# Side-chain changes in a minibinder for a Bacteroidota SPOR domain-containing protein

The target is a SPOR domain-containing protein from Bacteroidota.

Target sequence: MRILFLLLVFATSLMACRSGRDMAAVDPPPPPPVREPVVVDPEPEPEPEPEIPVVEEKFDFEREEDRVTQEVNRYFVILGSFRVHDNANRFKSALEQEGFTPVILLSETGFNRVSVDSYTSETDARQRVMQIRRSFPQYHDSWLLIRR

Starting binder sequence: DKKKKLKKIKKKVEKILDEFEKEVPEIKKEILEIFDGELDEEEIFKLRKLLSKLAKTKKLKKYKDKVKKLFDIINEALFIPFLGEMILFLLNQ

Computed backbone of the complex, before any changes:
């Protein structure tokens, strides 16, 4: 119990740490370490282009006013088709309440097709179909009619 | 009465689905389960998806007339529109 303890006391008191400042530079918050294995999952494959059903057929406009306004357009965005004309009218009315301006097209195959937009450009019509599908999940199956 | 009407429609639908059930047994089951419910908006949305799935089933092309009858019954009786896939299926393209 003796000389040995005295040496330890002296050695430790001379090892004054460099400064108290170093503890202030603690750590930047560790980045969430989770990050870096990201290479991992293959980046989601580019989704295949969503298929838009496209039909080409002859049709008449139910109303002359609609024909005058829209006969220049070849590409029609369809939200629904009905065998029974009264059901097409009900659907048209529901779409009007949702802020659309639908028209009824009388197809050569006996359908009443309810169109909400029409275009001279297929690209524009396809963009509108996709916009409707994203904005209105109940119309995720909207499709494209081409006037023949 | 709405419940009586739905039971009549369900019987017509089941009779048609039985004619090709071996091709799409799960789809038949799911469609008939919808008719046992209240047919609210979510069930109608689910039914529309199932009909679209039928229209995408290439094995059903040999039953085209029966599938058309199914689509007509549902379109006329249940206020459910024909969808683009259903139209393409009926046009054989």
């Amino acid at each position: 119990m003796r000389i040995l303890f005295l040496l330890l006391v002296f050695a430790t008191s001379l090892m004054a740490c460099r400064s108290g400042r170093d503890m202030a530079a603690v750590d930047p918050p560790p980045p969430p370490p989770v990050r870096e294995p990201v290479v991992v999952d293959p980046e989601p494959e580019p989704e295949p282009e969503p298929e838009i059903p496209v039909v080409e057929e002859k049709f008449d406009f139910e109303r002359e006013e609609d024909r005058v306004t829209q006969e220049v357009n070849r590409y029609f965005v369809i939200l629904g088709s009905f065998r029974v004309h009264d059901n097409a009218n009900r659907f048209k009315s529901a779409l009007e309440q949702e802020g659309f301006t639908p028209v009824i097209l009388l197809s050569e195959t006996g359908f009443n097709r309810v169109s909400v937009d029409s275009y001279t450009s297929e690209t524009d019509a396809r963009q509108r179909v996709m916009q409707i599908r994203r904005s209105f999940p109940q119309y995720h199956d909207s499709w494209l009619l081409i006037r023949r | 009465d709405k419940k009586k009407k739905l039971k009549k429609i369900k019987k017509k639908v089941e009779k048609i689905l039985d004619e090709f059930e071996k091709e799409v047994p799960e789809i038949k089951k799911e469609i008939l389960e919808i008719f046992d419910g209240e047919l609210d908006e979510e069930e109608i949305f689910k039914l529309r998806k199932l009909l679209s799935k039928l229209a995408k089933t290439k094995k059903l092309k040999k039953y085209k007339d029966k599938v058309k009858k199914l689509f007509d019954i549902i379109n006329e009786a249940l206020f459910i529109p024909f969808l683009g896939e259903m139209i393409l299926f009926l046009l054989n393209q």

All structures and outcomes here come from computation, not from experiment.

## Trial 1: Aspartate 72 to leucine and proline 81 to leucine

The binder's Asp72, in helix 4, forms a salt bridge with target Arg83, and its loop residue Pro81 rests against target Gly80 and Phe82. If leucine is tested at both positions, it should come out far behind the starting design. No reliable bound arrangement emerges. Losing proline's rigidity may unsettle the loop, but the two mutations cannot be separated.

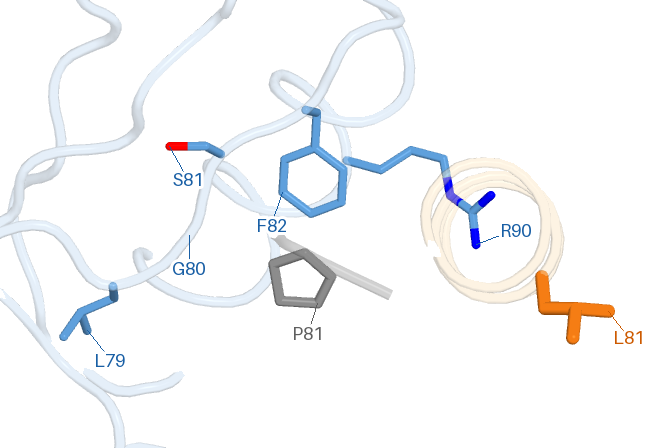
Proline 81 to leucine, overlaid on the earlier pose near target Gly80 and Phe82, with the old side chain gray, the new one orange and target residues blue. Dashes in these pictures mark polar contacts in a single prediction; the description keeps to bonds found in a majority of the models.

## Trial 2: Serine 52 to asparagine

Ser52, in the binder's helix 3, has no consistent contact with the target. With the starting design as the baseline, asparagine leaves predicted affinity about the same. It finds no steady partner either, which probably explains the indifference, and serine stays.

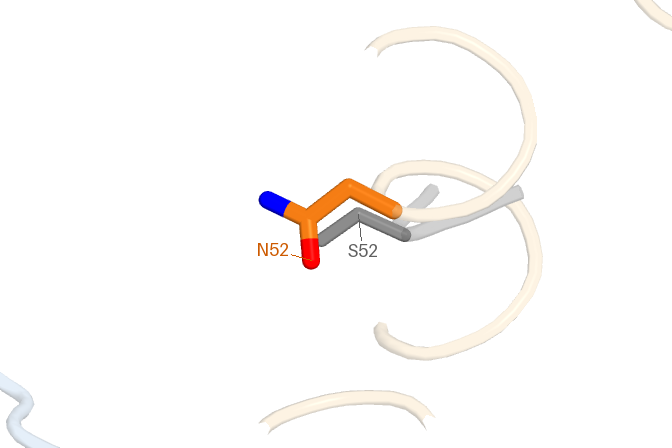
Serine 52 to asparagine, with no target residue near enough to show.

## Trial 3: Glutamate 76 to leucine and phenylalanine 79 to histidine

Binder Glu76, in helix 4, touches target Val84, while Phe79 in the following loop meets target Phe82, Asn87, Arg90 and Phe91. Basically, this pair of mutations pushes predicted binding sharply downward. The variant cannot be placed with confidence, so there are no contacts to tell us which change is responsible.

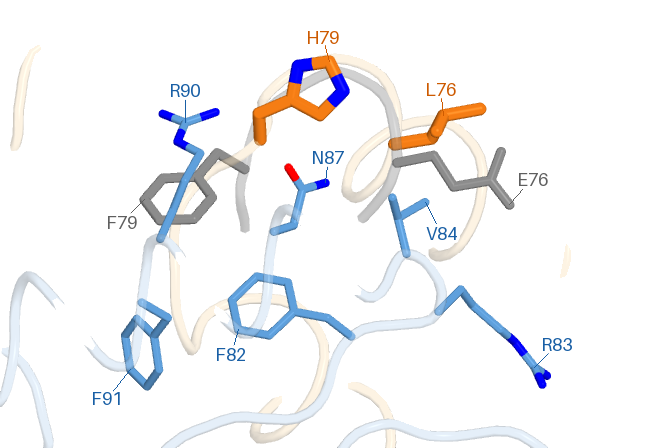
Glutamate 76 to leucine and phenylalanine 79 to histidine, overlaid on the earlier pose near target Phe82, Val84 and Phe91.

## Trial 4: Phenylalanine 79 to glycine

This mutation removes the binder ring that lies against target Phe82, Asn87, Arg90 and Phe91. In terms of predicted binding, it is an improvement over the start, and the variant becomes the working design. Gly79 only grazes target Phe82 and Asn87, but binder Asn75 gains a backbone hydrogen bond to target Asn87. A smaller, more flexible residue may let the neighboring backbone settle more comfortably.

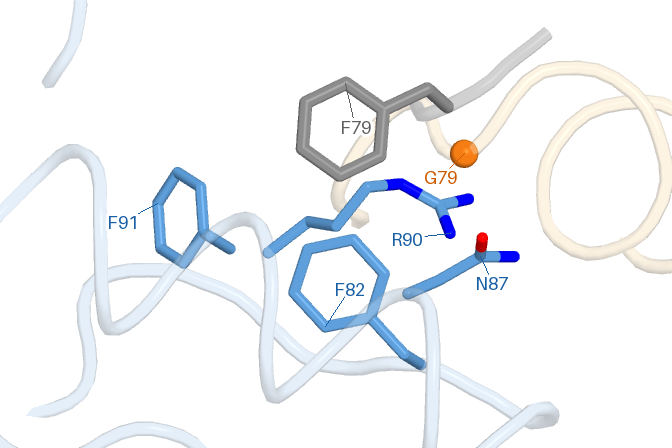
Phenylalanine 79 to glycine, beside target Phe82, Asn87, Arg90 and Phe91.

## Trial 5: Aspartate 72 to glutamine and leucine 83 to tyrosine

Binder Asp72 pairs with target Arg83, and Leu83 in the binder's loop leans on target Asp141. If these mutations are tested together, they should finish well behind the working design. The prediction gives no trustworthy complex. Tyrosine may be too bulky for the loop, though its effect is not isolated.

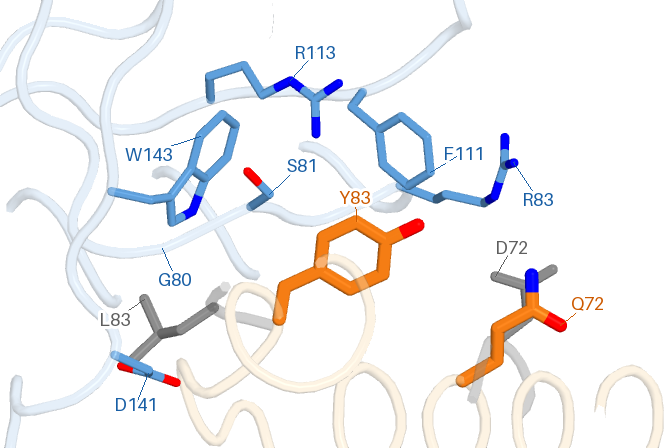
Aspartate 72 to glutamine and leucine 83 to tyrosine, with target Arg83, Asp141 and Trp143.

## Trial 6: Leucine 83 to serine

Here binder Leu83 changes alone, taking a greasy side chain away from target Asp141. Against the working design, serine greatly raises predicted affinity, and it is carried forward. Ser83 still touches target Asp141, and binder Glu85 now reaches target Pro53. A small polar group is plausibly a better neighbor for a carboxylate, which is costly to shield from water.

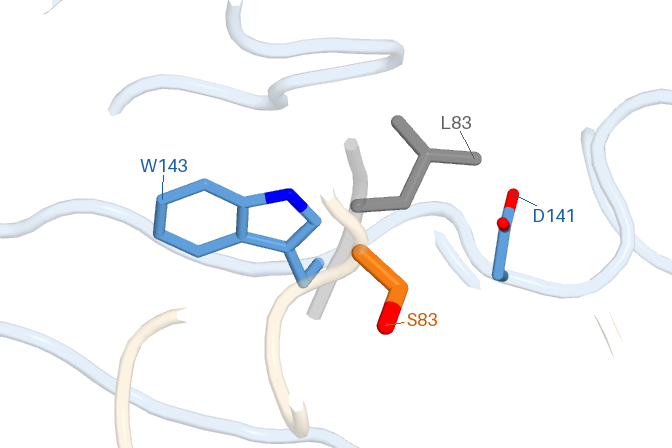
Leucine 83 to serine near target Asp141 and Trp143, with the old binder overlaid on the new pose.

## Trial 7: Aspartate 72 to histidine and glutamate 85 to alanine

Two binder acids change: Asp72, the partner of target Arg83, and Glu85, which meets target Pro53 from helix 5. Basically, the pair drives modelled binding steeply downward. His72 lies against target Arg83 without a salt bridge, and Ala85 scarcely reaches target Pro53. The cost could come from histidine's bulk, alanine's short reach, or both.

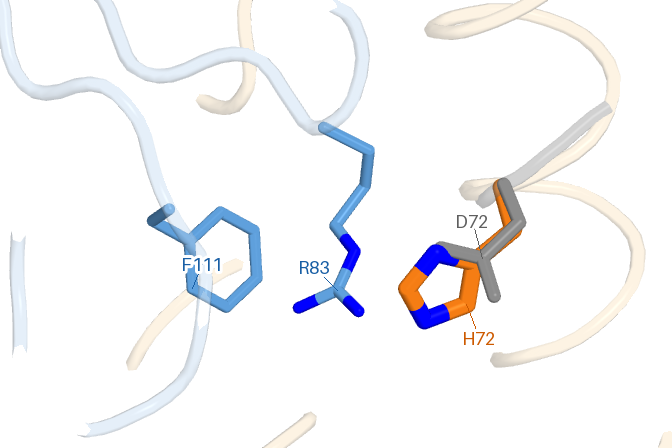
Aspartate 72 to histidine, with target Arg83 and Phe111.

## Trial 8: Threonine 57 to methionine and lysine 58 to isoleucine

Thr57 and Lys58 sit in a binder loop and make no lasting target contact. For predicted binding, these mutations are a large step backward from the working design. No dependable docking emerges, and the contacts do not explain why. Two hydrophobic replacements might disturb the binder's own fold.

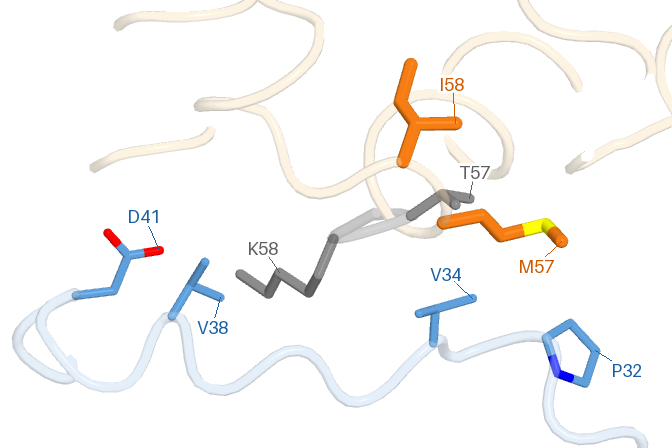
Threonine 57 to methionine and lysine 58 to isoleucine, overlaid on the earlier pose with target Pro32, Val34, Val38 and Asp41.

## Trial 9: Aspartate 72 to serine

Binder Asp72, with its salt bridge to target Arg83, now changes alone. If serine is tested, it should come out level with the working design, which keeps aspartate. Ser72 has no regular partner, but binder Lys68 no longer sits near the like charge of target Arg83. Binder Phe82 also gains contact with target Phe82 and Arg83, and binder Ile87 with target Ser81. These adjustments may offset the lost bridge, which appears dispensable.

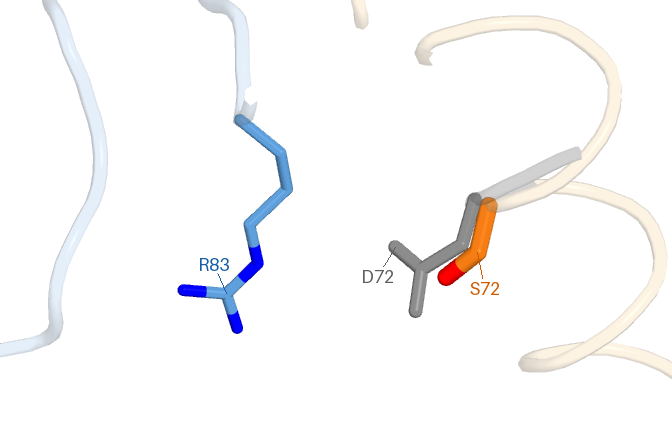
Aspartate 72 to serine, beside target Arg83.

## Trial 10: Proline 81 to tyrosine

Binder Pro81 holds its compact ring against target Gly80 and Phe82. With the working design as the baseline, tyrosine lowers predicted affinity severely. Tyr81 touches target Phe82 and Phe91, but the binder shifts: its Asn75 loses the hydrogen bond to target Ser81 and the contact with target Phe82, and its Phe45 leaves target His140. Accommodating the larger ring seems to pull other contacts apart.

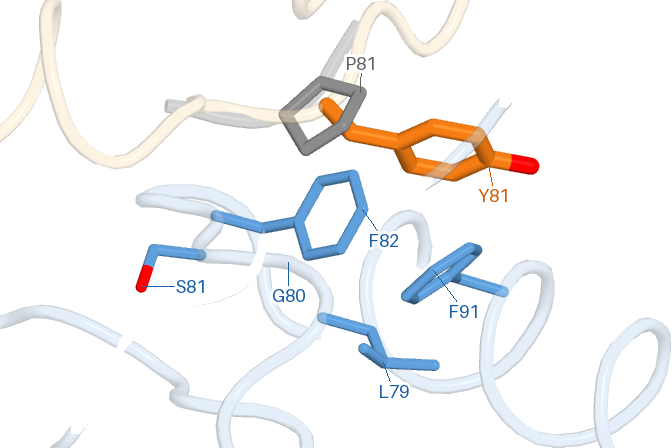
Proline 81 to tyrosine, with target Gly80, Ser81, Phe82 and Phe91.

## Trial 11: Arginine 48 to tyrosine

From helix 3, binder Arg48 hydrogen-bonds to the backbone of target Gln138 and forms a salt bridge with target Asp141. Basically, tyrosine sends expected binding a long way down. The binder finds no convincing placement, perhaps because a rigid, neutral ring cannot stand in for a flexible cation.

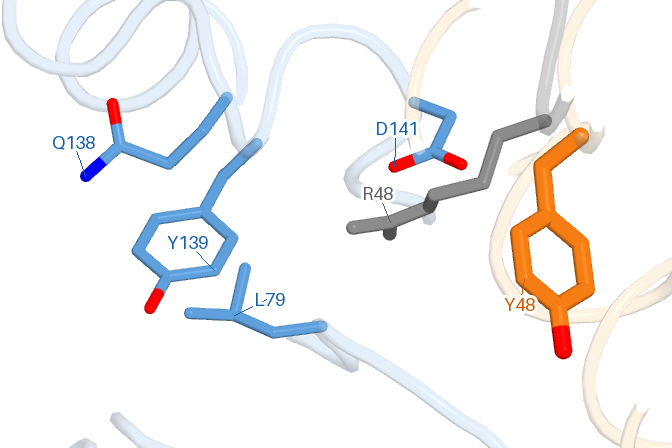
Arginine 48 to tyrosine, overlaid on the earlier pose near target Gln138 and Asp141.

## Trial 12: Arginine 48 to lysine

The same binder arginine, linking target Gln138 and Asp141, becomes lysine. In terms of predicted binding, this is neither a gain nor a loss, and arginine stays. Lys48 reproduces both the hydrogen bond and the salt bridge, suggesting that the position needs a positive charge on a long arm.

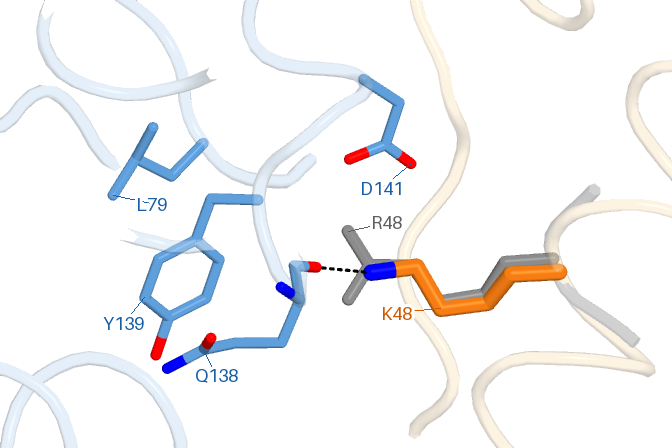
Arginine 48 to lysine, with target Gln138 and Asp141.

## Trial 13: Phenylalanine 82 to valine

The binder's loop residue Phe82 shares a backbone-to-backbone hydrogen bond with target Ser81 and nestles against target Ser81 and Phe111. If valine is tested, it should fall behind the working design. Val82 keeps the hydrogen bond and touches target Phe111, but the packing against target Ser81 goes, and binder Ile87 loses target Phe111. Valine probably underfills this hydrophobic cluster.

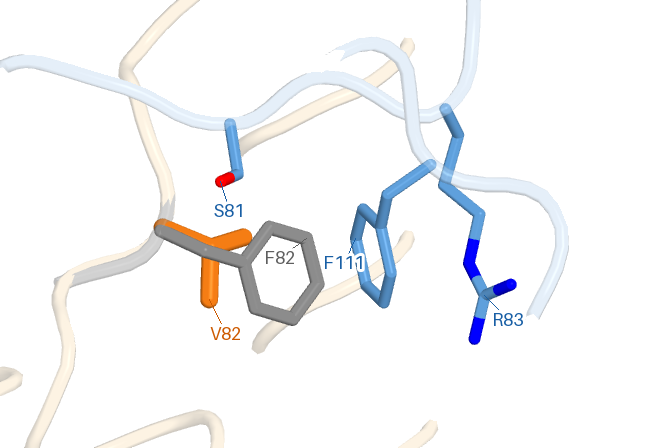
Phenylalanine 82 to valine, with target Ser81, Arg83 and Phe111.

## Trial 14: Phenylalanine 82 to methionine and isoleucine 87 to arginine

Binder Phe82 contacts target Ser81 and Phe111, while binder Ile87, in helix 5, covers target Phe111 and Trp143. Relative to the working design, these mutations greatly lower computed affinity. Met82 preserves the old contacts. Arg87 leaves both aromatic rings, touches target Val55 and forms a salt bridge with target Glu57, but lies near target Arg113. Lost packing and charge repulsion are likely causes, although methionine may contribute.

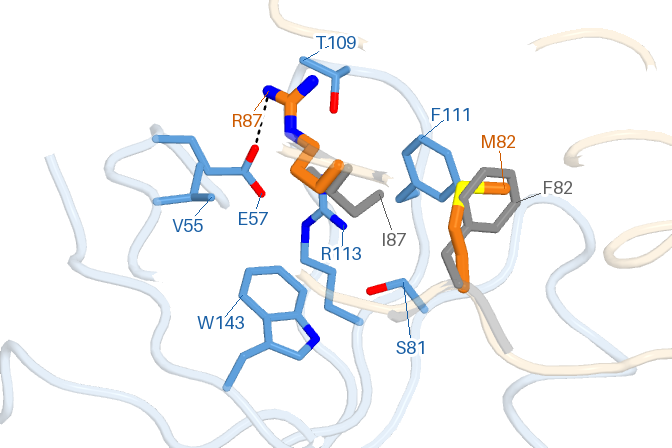
Phenylalanine 82 to methionine and isoleucine 87 to arginine, with target Glu57, Phe111, Arg113 and Trp143.

## Trial 15: Phenylalanine 82 to proline and asparagine 92 to lysine

Binder Phe82, which engages target Ser81 and Phe111, changes alongside Asn92, a residue near the binder's end with no steady partner. Basically, the pair pushes predicted binding far downward. Pro82 touches target Ser81 but loses the hydrogen bond and target Phe111, while Lys92 remains unengaged. Binder Lys49 leaves target His140, though binder Leu90 and Leu91 pick up target Phe111 and Thr109, respectively. Proline's lack of an amide hydrogen is a plausible cause, but it is not tested alone.

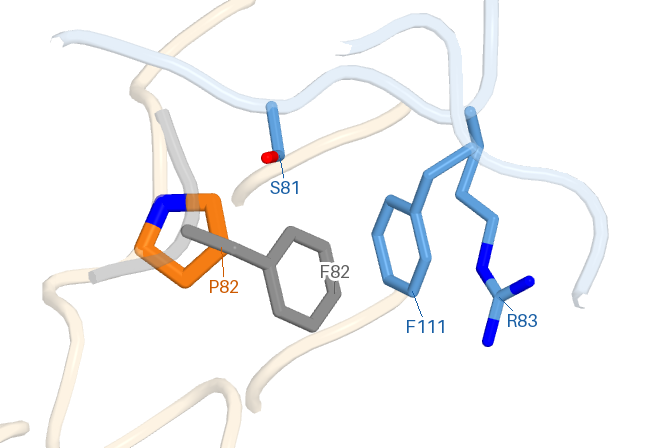
Phenylalanine 82 to proline, with target Ser81, Arg83 and Phe111.

## Trial 16: Phenylalanine 45 to isoleucine and serine 52 to asparagine

In the binder's helix 3, Phe45 lies against target Gln138 and His140, while Ser52 has no stable contact. In terms of modelled binding, the pair improves on the working design, and both mutations are kept. Ile45 retains only target Gln138, Asn52 hydrogen-bonds to target Asp141, and binder Arg48 adds a hydrogen bond to the backbone of target Leu79. Asparagine made little difference in the starting design, so its new bond may depend on the smaller Ile45 or on the intervening loop changes.

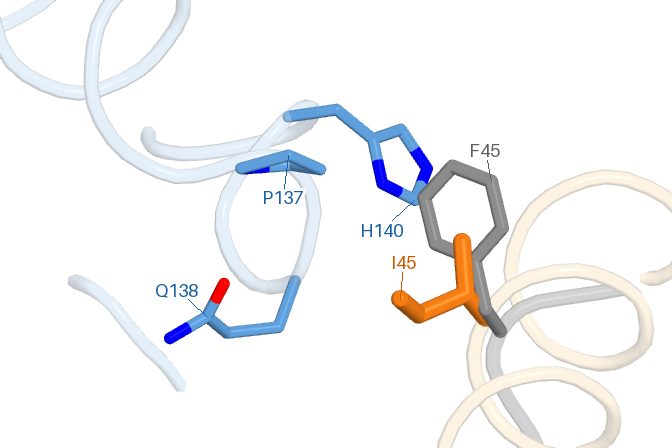
Phenylalanine 45 to isoleucine, with target Pro137, Gln138 and His140.

## Trial 17: Leucine 88 to phenylalanine

Binder Leu88, in helix 5, sits against target Pro53 and Val55. If phenylalanine is tested, it should trail the working design by a wide margin. Phe88 loses both contacts and merely brushes target Val54. The flat ring apparently cannot fit where the branched leucine does.

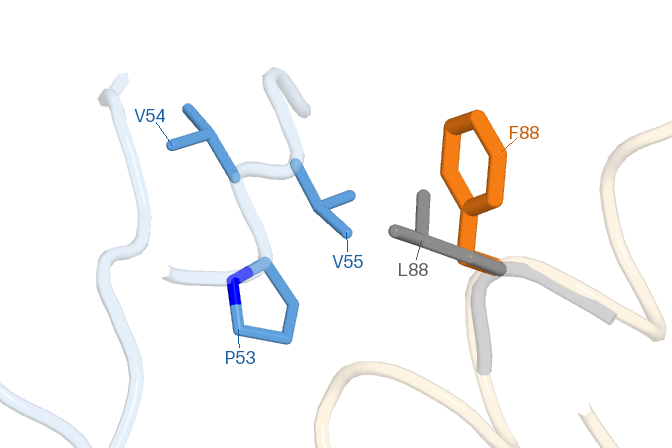
Leucine 88 to phenylalanine, with target Pro53, Val54 and Val55.

## Trial 18: Lysine 68 to arginine and proline 81 to isoleucine

Binder Lys68, in helix 4, lies near the similarly charged target Arg83, and binder Pro81 meets target Gly80 and Phe82. With the working design as the baseline, these mutations sharply lower predicted affinity. No well-defined complex results. Losing proline is a reasonable suspect, given its other replacements, but arginine also retains a potentially repulsive charge.

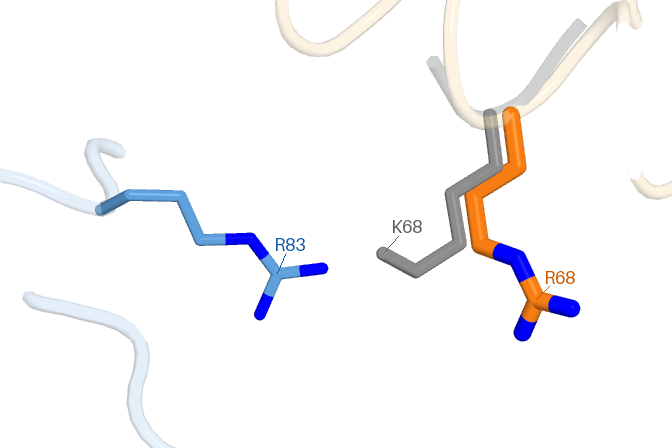
Lysine 68 to arginine, overlaid on the earlier pose beside target Arg83.

## The final design and what the predictions favor

The best design carries four mutations: phenylalanine 45 to isoleucine, serine 52 to asparagine, phenylalanine 79 to glycine and leucine 83 to serine. It is predicted to bind far better than the start, with a confidently modelled interface.

Final binder sequence: DKKKKLKKIKKKVEKILDEFEKEVPEIKKEILEIFDGELDEEEIIKLRKLLNKLAKTKKLKKYKDKVKKLFDIINEALGIPFSGEMILFLLNQ

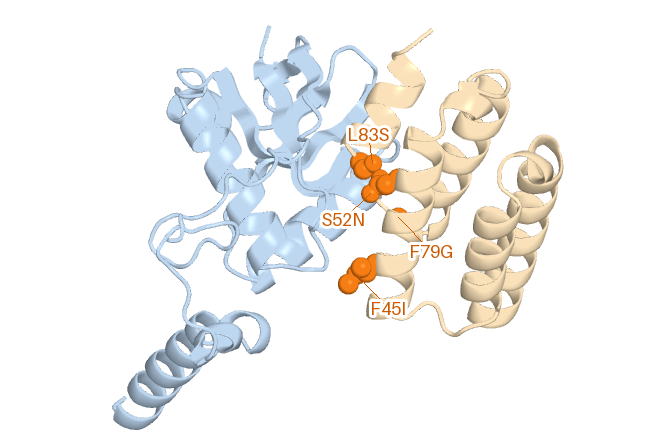
The whole final complex, with the target pale blue, the binder pale orange and side chains that differ from the start as orange spheres.

Around target Asp141 and Gln138, the predictions favor polar partners on the binder: arginine or lysine at 48, a small serine at 83, and asparagine at 52 in combination with isoleucine at 45. Along target Gly80 to Arg83, they favor hydrogen bonds to the backbone from binder Asn75 and Phe82, supported by a loop with glycine at 79, proline at 81 and the phenylalanine ring at 82. In helix 5 they favor aliphatic side chains, with binder Ile87 on target Phe111 and Trp143, and binder Leu88 on target Pro53 and Val55.

The salt bridge from binder position 72 appears optional, since serine does about as well. The binder changes to avoid are tyrosine at 48 or 81, valine at 82 and phenylalanine at 88. Arginine at 87, proline at 82 and hydrophobic residues at 57 and 58 also look unfavorable, though that evidence comes only from paired mutations.